The target is a DUF2378 family protein from Archangiaceae.

Target sequence: MSRVCHGDMEQHTHSAWSTSHHAIRREPVVFGHALEHLLADVELLQPRAQEALAGLGLSLHEPLHAAYPGAVWVGAIHVLSDALYPHLSPSRAHVALGRRFMEKTLQSRLGAAMNAHARAIGPERMLSRLSHQFRMMNNFLGVSVHERPAHAGWELVIRPLPEFLLLPGVHGEPPHFTRGALTTAFQAAGVSGVRMNLVDHDATLGASVFHVTF

Starting binder sequence: MSVREQLKEAFNKLIEEAKKKGVKPENIRLAESVEDDIIEELLRSGIKSVSDDGLYILKNFILYFLEDD

Predicted complex (target, then binder):
């Protein structure tokens, strides 16, 4: 494989440090900082919604833990979309919640820094690097990105990583939540023309396929 | 040592590792410029020590800024 070793920054660097003695956990988890943003500025919820969150192990009255079972993420999305957007269809409620989640994420110092970086590198690199962003939020959702033939745009696939696919309670992220969050992230990064079309969803495998243009 | 200080120490070790592996100086400077933003995010998520979860998350936050791909 070719390498470029001059000051024009074309040299590829092999990164062995992504392979660490600090092994990835064997159980699917979502991290508390992602849940912090999902739950940000939620007004006092009706008791039914609070009970549903408590059933997932989430309390609005206590600091979050560093990690929660991956199923908590998916469950929280369903509880919150129903509680905050009871008058929308499920798909529209999921889009709205995804937008809300990303807006709250972008209000954080780290989220703002990531947005500034995304603006600097452009939409193609922003898209090709989404696996890094997902790894920051959880250890169980895989992301792959491929350019479609004839420059027709990009194919984005999001699904549970193979090692977690058969475990009880592991489900893919609701696709319209992902669509809402990512559309919001791209728009915030200056890509106002982004279109993210769900072209396939396999509920059994939890796999979602999007066609992305900008 | 406080959790904040432990995270800063871990951050610095990861940055030195990246320098030894030949990561571009501009990406190193970028990651260093967002050190406090990264640590603040981790502290808000309830990390109580530099555990395997804390190191995993910290590495992924830093990697986001260090990698070109």
């Amino acid at each position: 494989m070719s390498r470029v070793c001059h000051g024009d920054m074309e040299q590829h660097t092999h990164s062995a440090w992504s392979t660490s003695h600090h092994a990835i956990r064997r159980e699917p988890v979502v991290f508390g900082h992602a849940l912090e943003h999902l739950l940000a500025d939620v007004e006092l919820l009706q008791p039914r919604a609070q009970e549903a969150l408590a059933g997932l192990g989430l309390s609005l009255h206590e600091p979050l833990h560093a990690a929660y079972p991956g199923a908590v993420w998916v469950g929280a999305i369903h509880v919150l979309s129903d509680a905050l957007y009871p008058h929308l269809s499920p798909s529209r409620a999921h889009v709205a919640l995804g937008r809300r989640f990303m807006e709250k994420t972008l209000q954080s110092r780290l989220g703002a820094a990531m947005n500034a970086h995304a603006r600097a590198i452009g939409p193609e690199r922003m898209l090709s690097r989404l696996s890094h962003q997902f790894r920051m939020m959880n250890n169980f959702l895989g992301v792959s990105v491929h350019e479609r033939p004839a420059h027709a745009g990009w194919e984005l696939v999001i699904r549970p990583l193979p090692e977690f696919l058969l475990l009880p309670g592991v489900h893919g992220e609701p696709p319209h939540f992902t669509r809402g969050a990512l559309t919001t992230a791209f728009q915030a990064a200056g890509v106002s023309g982004v279109r993210m079309n769900l072209v396939d969803h396999d509920a059994t495998l939890g796999a979602s396929v999007f066609h992305v243009t900008f | 040592m406080s959790v904040r200080e432990q995270l800063k120490e871990a951050f610095n070790k990861l940055i030195e590792e990246a320098k030894k592996k030949g990561v571009k100086p501009e990406n190193i400077r970028l990651a260093e410029s967002v050190e406090d933003d990264i640590i603040e995010e981790l502290l808000r998520s309830g990390i109580k020590s530099v555990s395997d979860d804390g190191l995993y998350i910290l590495k992924n936050f830093i990697l986001y800024f260090l990698e070109d791909d």

All structures and changes in binding described here are computed predictions, not measurements.

## Round 1: position 45

The first substitution is serine 45 to glycine, in the binder's second helix, where the serine rests against the target's Gly32 and His33. The change is predicted to improve binding, and the variant becomes the template, the design on which further substitutions are made.

Gly45 only grazes those target residues, along with Leu64, His65 and Ala66. Elsewhere, binder Ile38 gains contact with target Leu110, and binder Tyr64 with target Arg129 and His132, while binder Phe65 leaves target Ala113. Removing the side chain may let the helix settle more comfortably against the target.

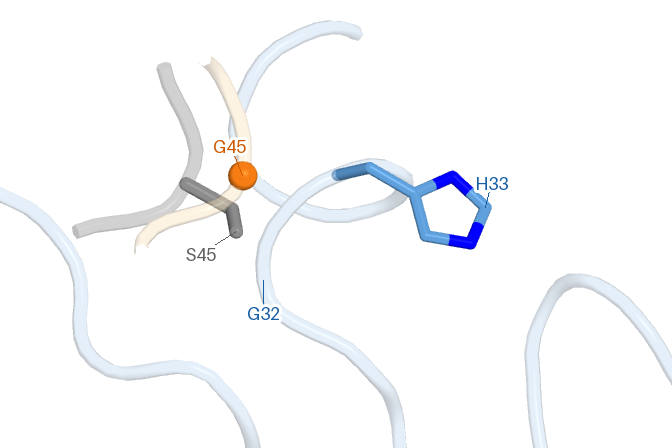
Serine 45 (gray) to glycine (orange), with target Gly32 and His33 in blue. These views use one predicted model apiece and draw its polar contacts as dashes; the text counts only contacts that most of the models share.

## Round 2: position 67

Glutamate 67 to tyrosine alters the binder's C-terminal loop. The glutamate lies against target Arg129, with a backbone hydrogen bond to it, and also hydrogen-bonds to target His132. Affinity is expected to stay about the same, so the template is kept. Tyrosine preserves both interactions with Arg129 but loses the bond to His132, which suggests that this bond contributes little.

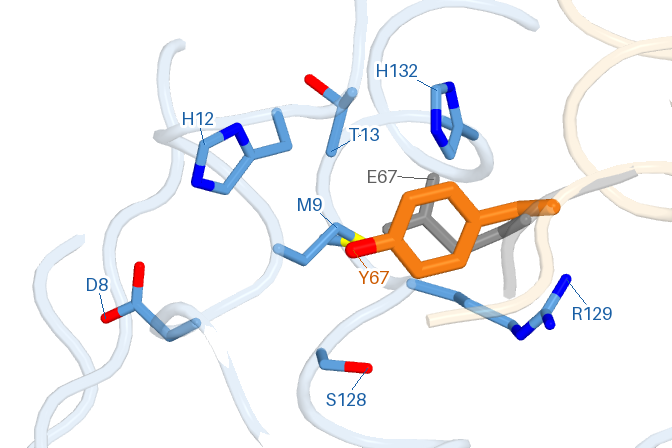
Glutamate 67 to tyrosine, with target residues including Ser128, Arg129 and His132.

## Round 3: position 37

In the binder's second helix, Asp37 touches target Arg109 and Leu110 and forms a salt bridge with the arginine. Changing aspartate 37 to glutamate is predicted to leave binding essentially unaltered, and the template stands. The longer side chain keeps the same partners, probably because the flexible arginine can meet a carboxylate at either distance.

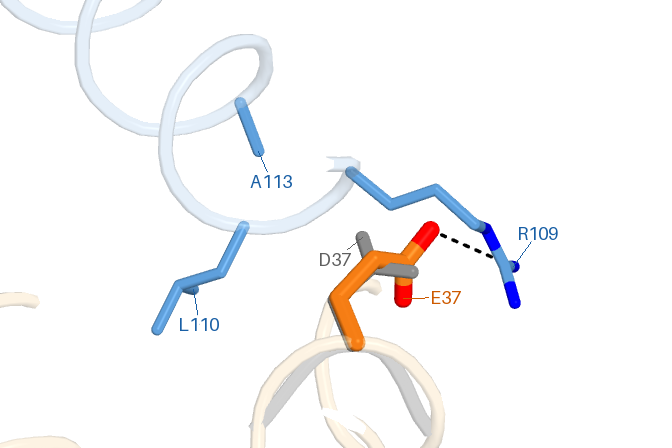
Aspartate 37 to glutamate, beside target Arg109, Leu110 and Ala113.

## Round 4: position 55

Leucine 55 to tryptophan enlarges a residue of the binder's third helix that has no steady contact with the target. No appreciable change in affinity is expected, and leucine stays. The tryptophan also finds no lasting partner, so its large ring apparently adds nothing useful to the interface.

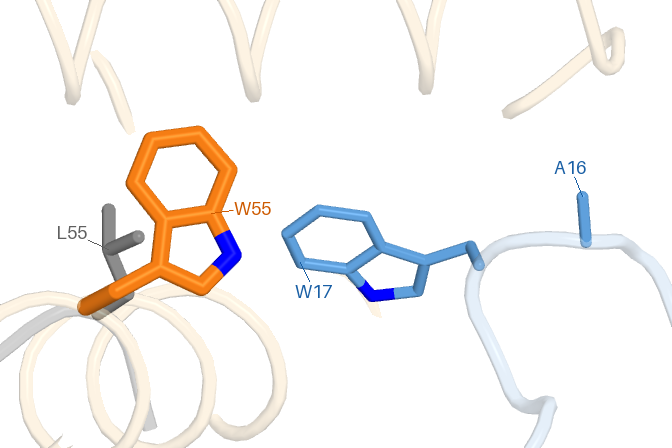
Leucine 55 to tryptophan, with target Ala16 and Trp17.

## Round 5: position 61

Phenylalanine 61 to isoleucine replaces an aromatic ring in the binder's third helix that sits against target His33, Leu110 and Met136. This substitution is expected to enhance affinity, and it joins Gly45 in the template.

Isoleucine keeps the hydrophobic contacts with Leu110 and Met136 but withdraws from His33, which now hydrogen-bonds to binder Glu41. Binder Ala18 and Lys21 also meet target Trp17, although some contacts lapse, including that of binder Ile38 with target Leu110. A plausible reading is that the smaller, branched side chain satisfies the nonpolar patch while leaving the histidine room for a polar partner.

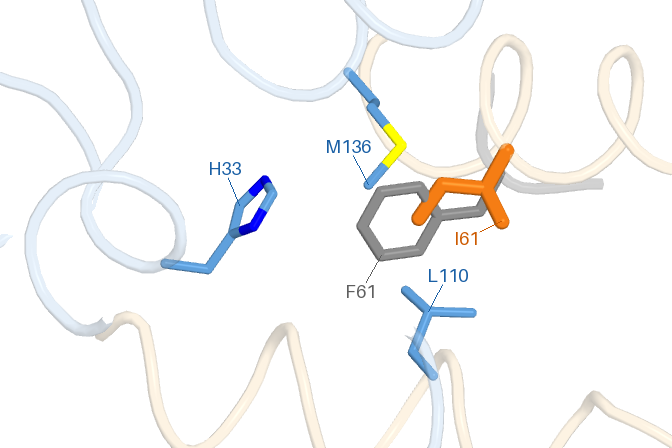
Phenylalanine 61 to isoleucine, among target His33, Leu110 and Met136.

## Round 6: position 13

Lysine 13 to arginine exchanges basic residues in the binder's first helix, where the lysine makes no persistent target contact. Predicted binding is much as before, and the template is retained. Arginine does not engage the target either, and with the charge conserved there is presumably little to distinguish the two.

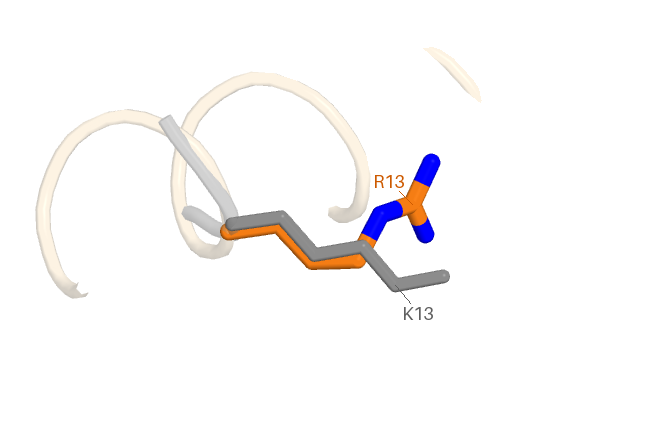
Lysine 13 to arginine, with no target residue near enough to be drawn.

## Round 7: position 60

Asn60, in the binder's third helix, hydrogen-bonds to target His132 and lies against target Arg135 and Met136. The substitution of asparagine 60 to glutamate is expected to have little effect on affinity and is not carried forward. Glutamate maintains these contacts and adds a hydrogen bond to target His21. The cost of removing water from a charged group may offset the new bond.

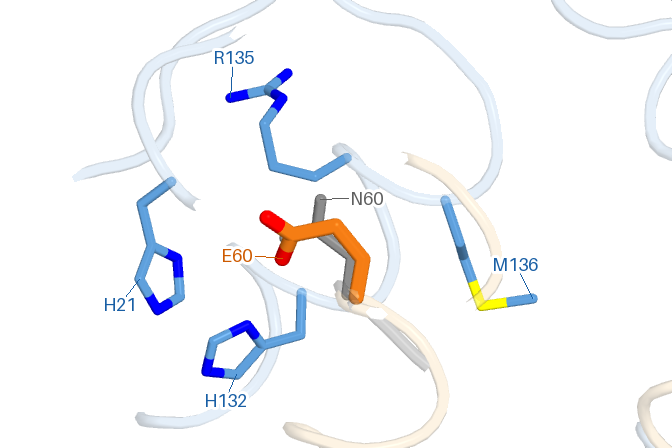
Asparagine 60 to glutamate, with target His21, His132, Arg135 and Met136.

## Round 8: position 65

Phenylalanine 65 to glutamine changes a residue of the binder's third helix whose ring lies across target Leu110, Ala113, Met114 and His117. It is predicted to impair binding severely, so phenylalanine remains.

Glutamine makes only glancing contact with target Met114, His117 and Arg129. The hydrogen bonds from binder Glu41 to target His33 and from binder Tyr64 to the backbone of target Met114 disappear, as does the contact of binder Asn60 with target Met136. A flexible polar amide probably cannot cover this largely nonpolar surface, and the ring may also steady the surrounding interface.

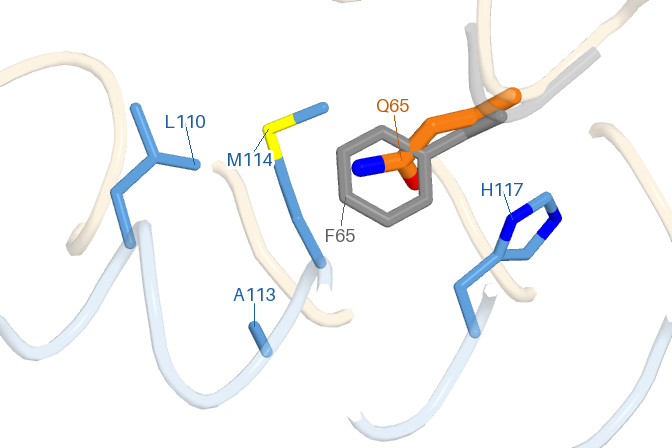
Phenylalanine 65 to glutamine, facing target Leu110, Ala113, Met114 and His117.

## Round 9: position 47

Isoleucine 47 to valine shortens a residue in the loop between the binder's second and third helices, where it just brushes target Ala66. Expected affinity is about level with that of the template, which is kept. Valine makes the same faint contact, so the missing carbon seems to matter little.

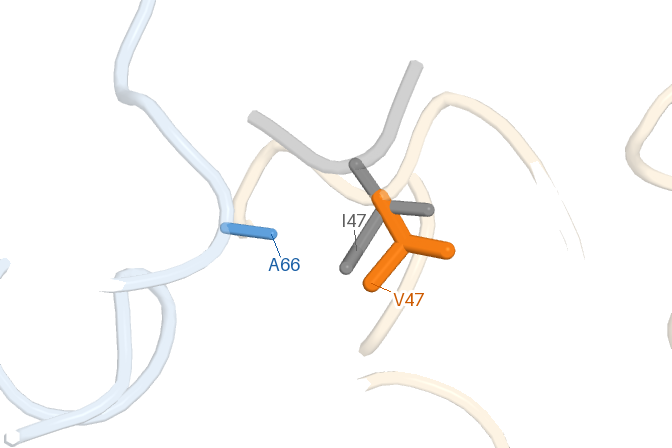
Isoleucine 47 to valine, near target Ala66.

## Round 10: position 59

Lys59, in the binder's third helix, hydrogen-bonds to the backbone of target Thr19. Converting lysine 59 to glutamine is predicted neither to improve nor to impair binding, and lysine is retained. Glutamine gives up the bond and leans on target Trp17, while binder Val34 gains contact with target Ala113. Either the new contacts compensate, or the original bond is worth little.

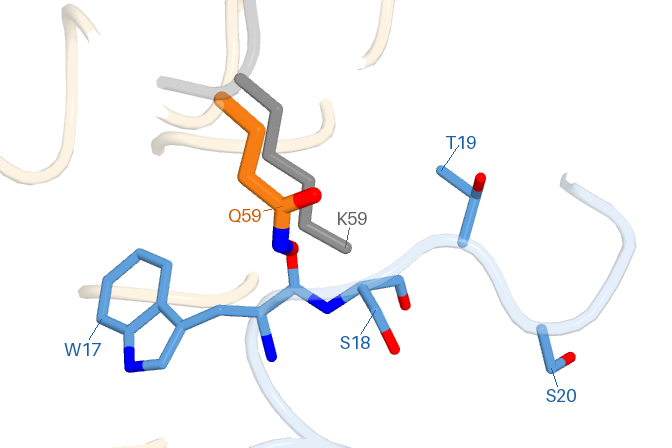
Lysine 59 to glutamine, alongside target Trp17, Ser18, Thr19 and Ser20.

## Round 11: position 53

Aspartate 53 to glutamate lengthens an acidic residue in the binder's third helix that forms a salt bridge with target Arg25 and touches target Phe31. The change is expected to reduce affinity and is discarded.

Glutamate stays against Phe31 but loses the salt bridge, and binder Ala18, Lys21 and Leu63 all part from target Trp17. Since the charge is unchanged, geometry is the likely cause. Unlike position 37, this site appears to need the shorter side chain to place its carboxylate against the arginine.

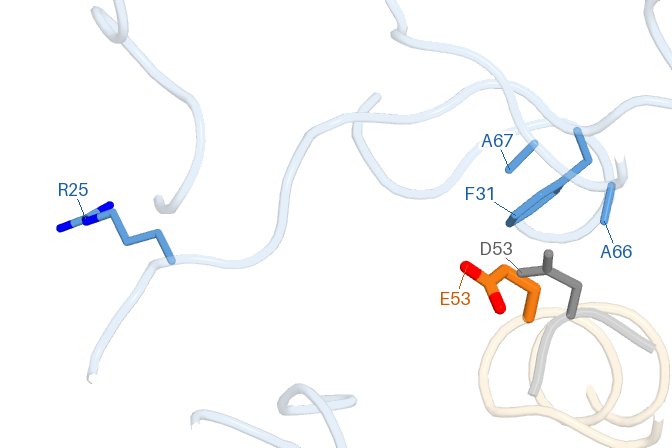
Aspartate 53 to glutamate, with target Arg25, Phe31, Ala66 and Ala67.

## Round 12: position 63

Leucine 63 to tyrosine places an aromatic ring in the binder's third helix, where leucine contacts target Trp17 and His132. Binding is predicted to be roughly unchanged, and the template stands.

Tyrosine only skims His132 and no longer meets Trp17, which also loses binder Ala18, Lys21 and Leu66. Contact with this target tryptophan therefore seems dispensable, making the lost salt bridge the likelier explanation for the previous round.

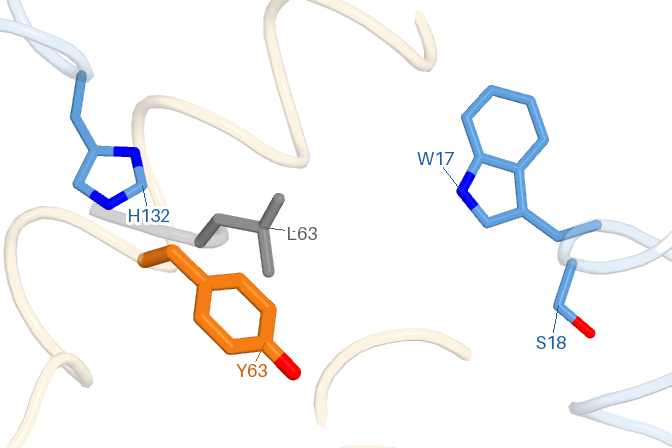
Leucine 63 to tyrosine, with target Trp17, Ser18 and His132.

## Round 13: position 44

Arg44, in the binder's second helix, forms a salt bridge with target Glu36. With the substitution of arginine 44 to lysine, affinity is expected to hold steady, and arginine stays in the template. Lysine touches Glu36 without forming the bridge, while binder Ile57 gains contact with target Met136. This ion pair may thus matter less than the one at position 53.

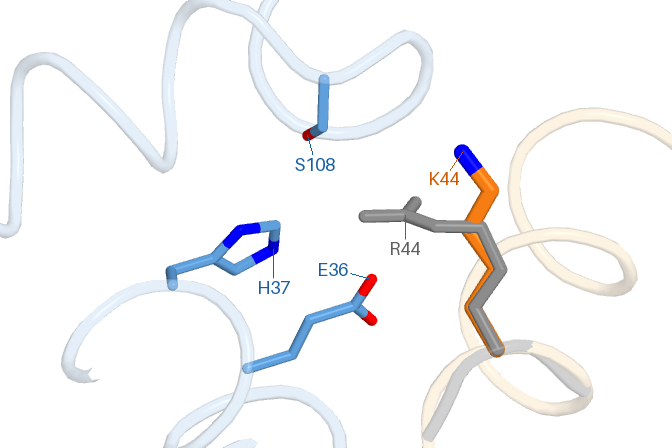
Arginine 44 to lysine, near target Glu36, His37 and Ser108.

## Round 14: position 56

Tyrosine 56 to tryptophan enlarges an aromatic residue of the binder's third helix that nestles against target Phe31, Arg135 and Asn139. The prediction is for similar binding, so the substitution is not adopted. Tryptophan keeps these neighbours and adds a hydrogen bond to the backbone of Arg135. Either ring probably covers the surface adequately, with little net gain from the extra bond.

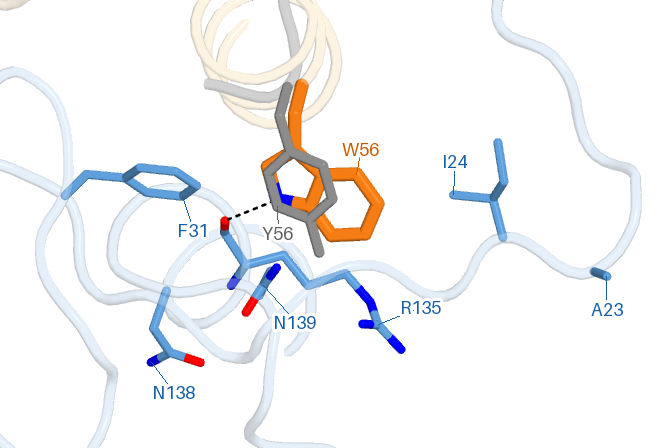
Tyrosine 56 to tryptophan, with target residues including Phe31, Arg135 and Asn139.

## Round 15: position 59

Lysine 59 to serine shortens the binder side chain that bonds to the backbone of target Thr19. Little difference in affinity is expected, and the template is unchanged. Serine lacks that bond and has only marginal contact with target Ser18 and His22. Taken with the glutamine variant, this suggests that the lysine's hydrogen bond is expendable.

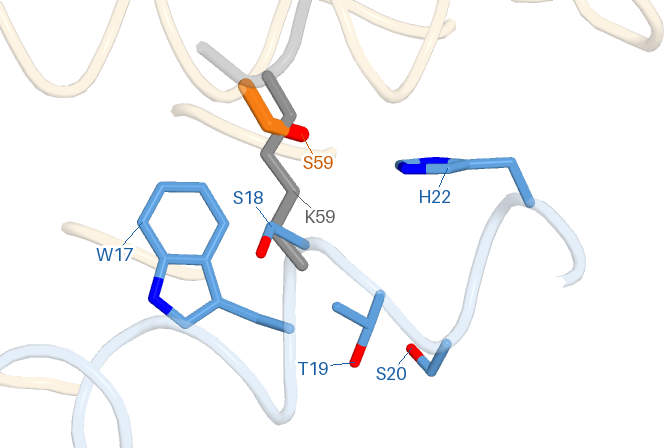
Lysine 59 to serine, beside target Trp17, Ser18, Thr19, Ser20 and His22.

## Round 16: position 46

Glycine 46 to valine introduces a branched side chain in the loop after the binder's second helix, where glycine lightly touches target Leu64, His65 and Ala66. This is expected to reduce affinity greatly, and glycine is kept.

Valine has no stable target contact. Binder Asp37 separates from target Leu110, and binder Asn60 from target Met136. Binder Tyr64 gains contact with target His132 but loses its bond to the backbone of target Met114. The glycine's own slight contacts hardly explain so large an effect. The loop may need a backbone conformation or a close approach that valine cannot accommodate.

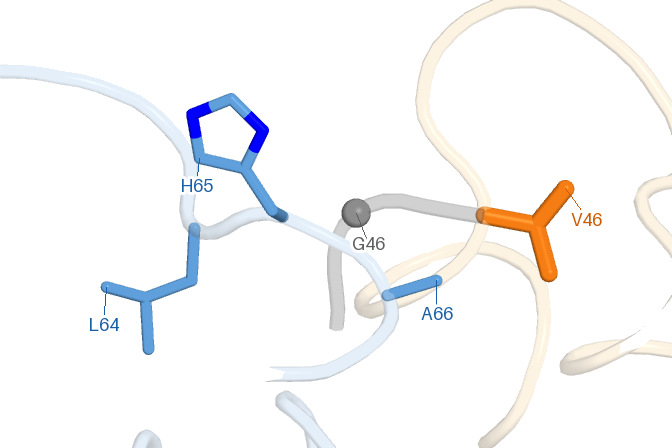
Glycine 46 to valine, with target Leu64, His65 and Ala66.

## Round 17: position 63

Leucine 63 to valine trims the binder residue that lies against target Trp17 and His132. The change is predicted to be about neutral for binding, and leucine remains. Valine still reaches both partners. Because tyrosine largely loses them with the same outcome, this position appears tolerant of side-chain size and shape.

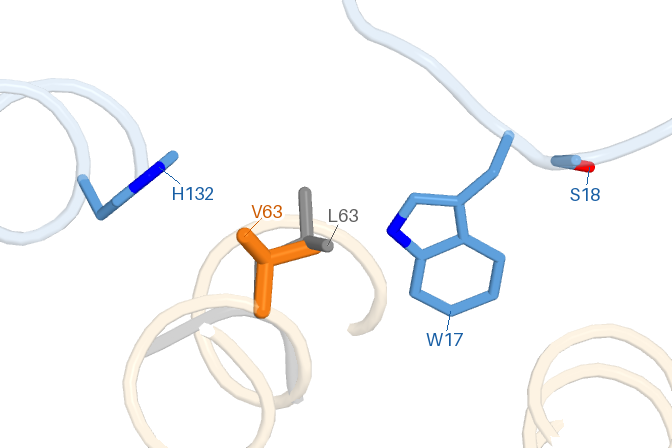
Leucine 63 to valine, near target Trp17, Ser18 and His132.

## Round 18: position 67

Glutamate 67 to serine removes the binder carboxylate that hydrogen-bonds to target His132, at a residue that also contacts target Arg129. Affinity is expected to be comparable, and the template is retained. Like tyrosine, serine loses the His132 bond but keeps the contact and backbone hydrogen bond with Arg129. A backbone interaction is available to many residues, which probably accounts for the tolerance.

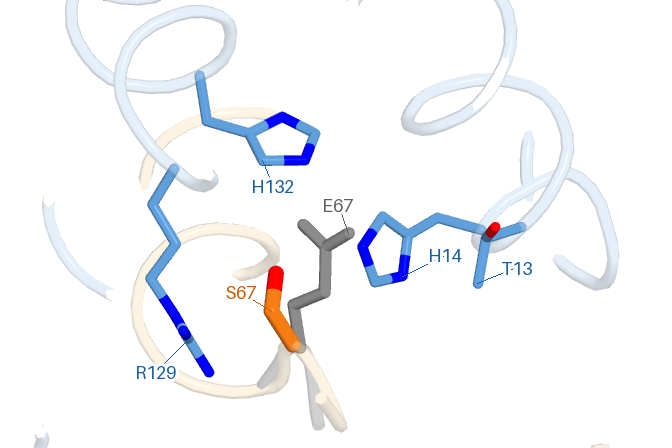
Glutamate 67 to serine, with target Thr13, His14, Arg129 and His132.

## The resulting design

The best design overall is the template established in round 5. It carries serine 45 to glycine and phenylalanine 61 to isoleucine, which together are predicted to improve binding over the starting design, and its interface is modelled with confidence.

Final binder sequence: MSVREQLKEAFNKLIEEAKKKGVKPENIRLAESVEDDIIEELLRGGIKSVSDDGLYILKNIILYFLEDD

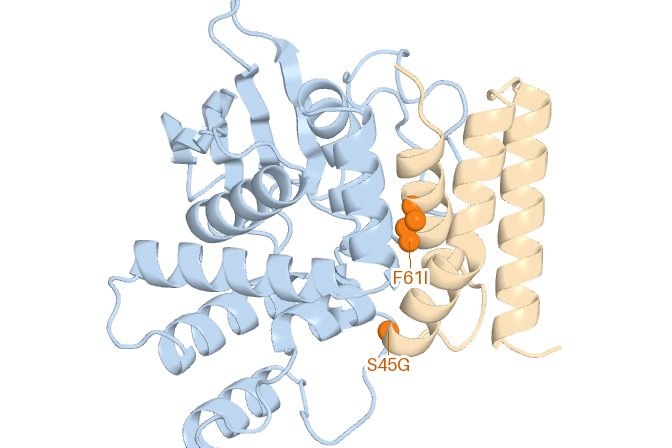
The final complex, with the target in pale blue, the binder in pale orange and the side chains that differ from the start as orange spheres.

The predictions favor a binder whose third helix covers the target's nonpolar surface around Leu110, Ala113, Met114 and Met136. On the binder, this means a large hydrophobic ring at position 65 and the more compact isoleucine at 61. Binder Tyr64 and Glu41 flank these residues, reaching target Met114, His117 and Arg129 and target His33 and His37 respectively, although neither is tested by substitution. Either tyrosine or tryptophan serves at binder position 56.

Among the binder's charged sites, the predictions favor aspartate at 53, opposite target Arg25, whereas either acid suits position 37, opposite target Arg109. Glycine is preferred at binder positions 45 and 46, where the second helix ends. The substitutions tried at binder positions 13, 44, 47, 55, 59, 60, 63 and 67 make little predicted difference, even when a hydrogen bond is gained or lost. The changes to avoid, on these predictions, are a polar replacement such as glutamine for the ring at 65, a longer acid at 53 and a branched side chain at 46.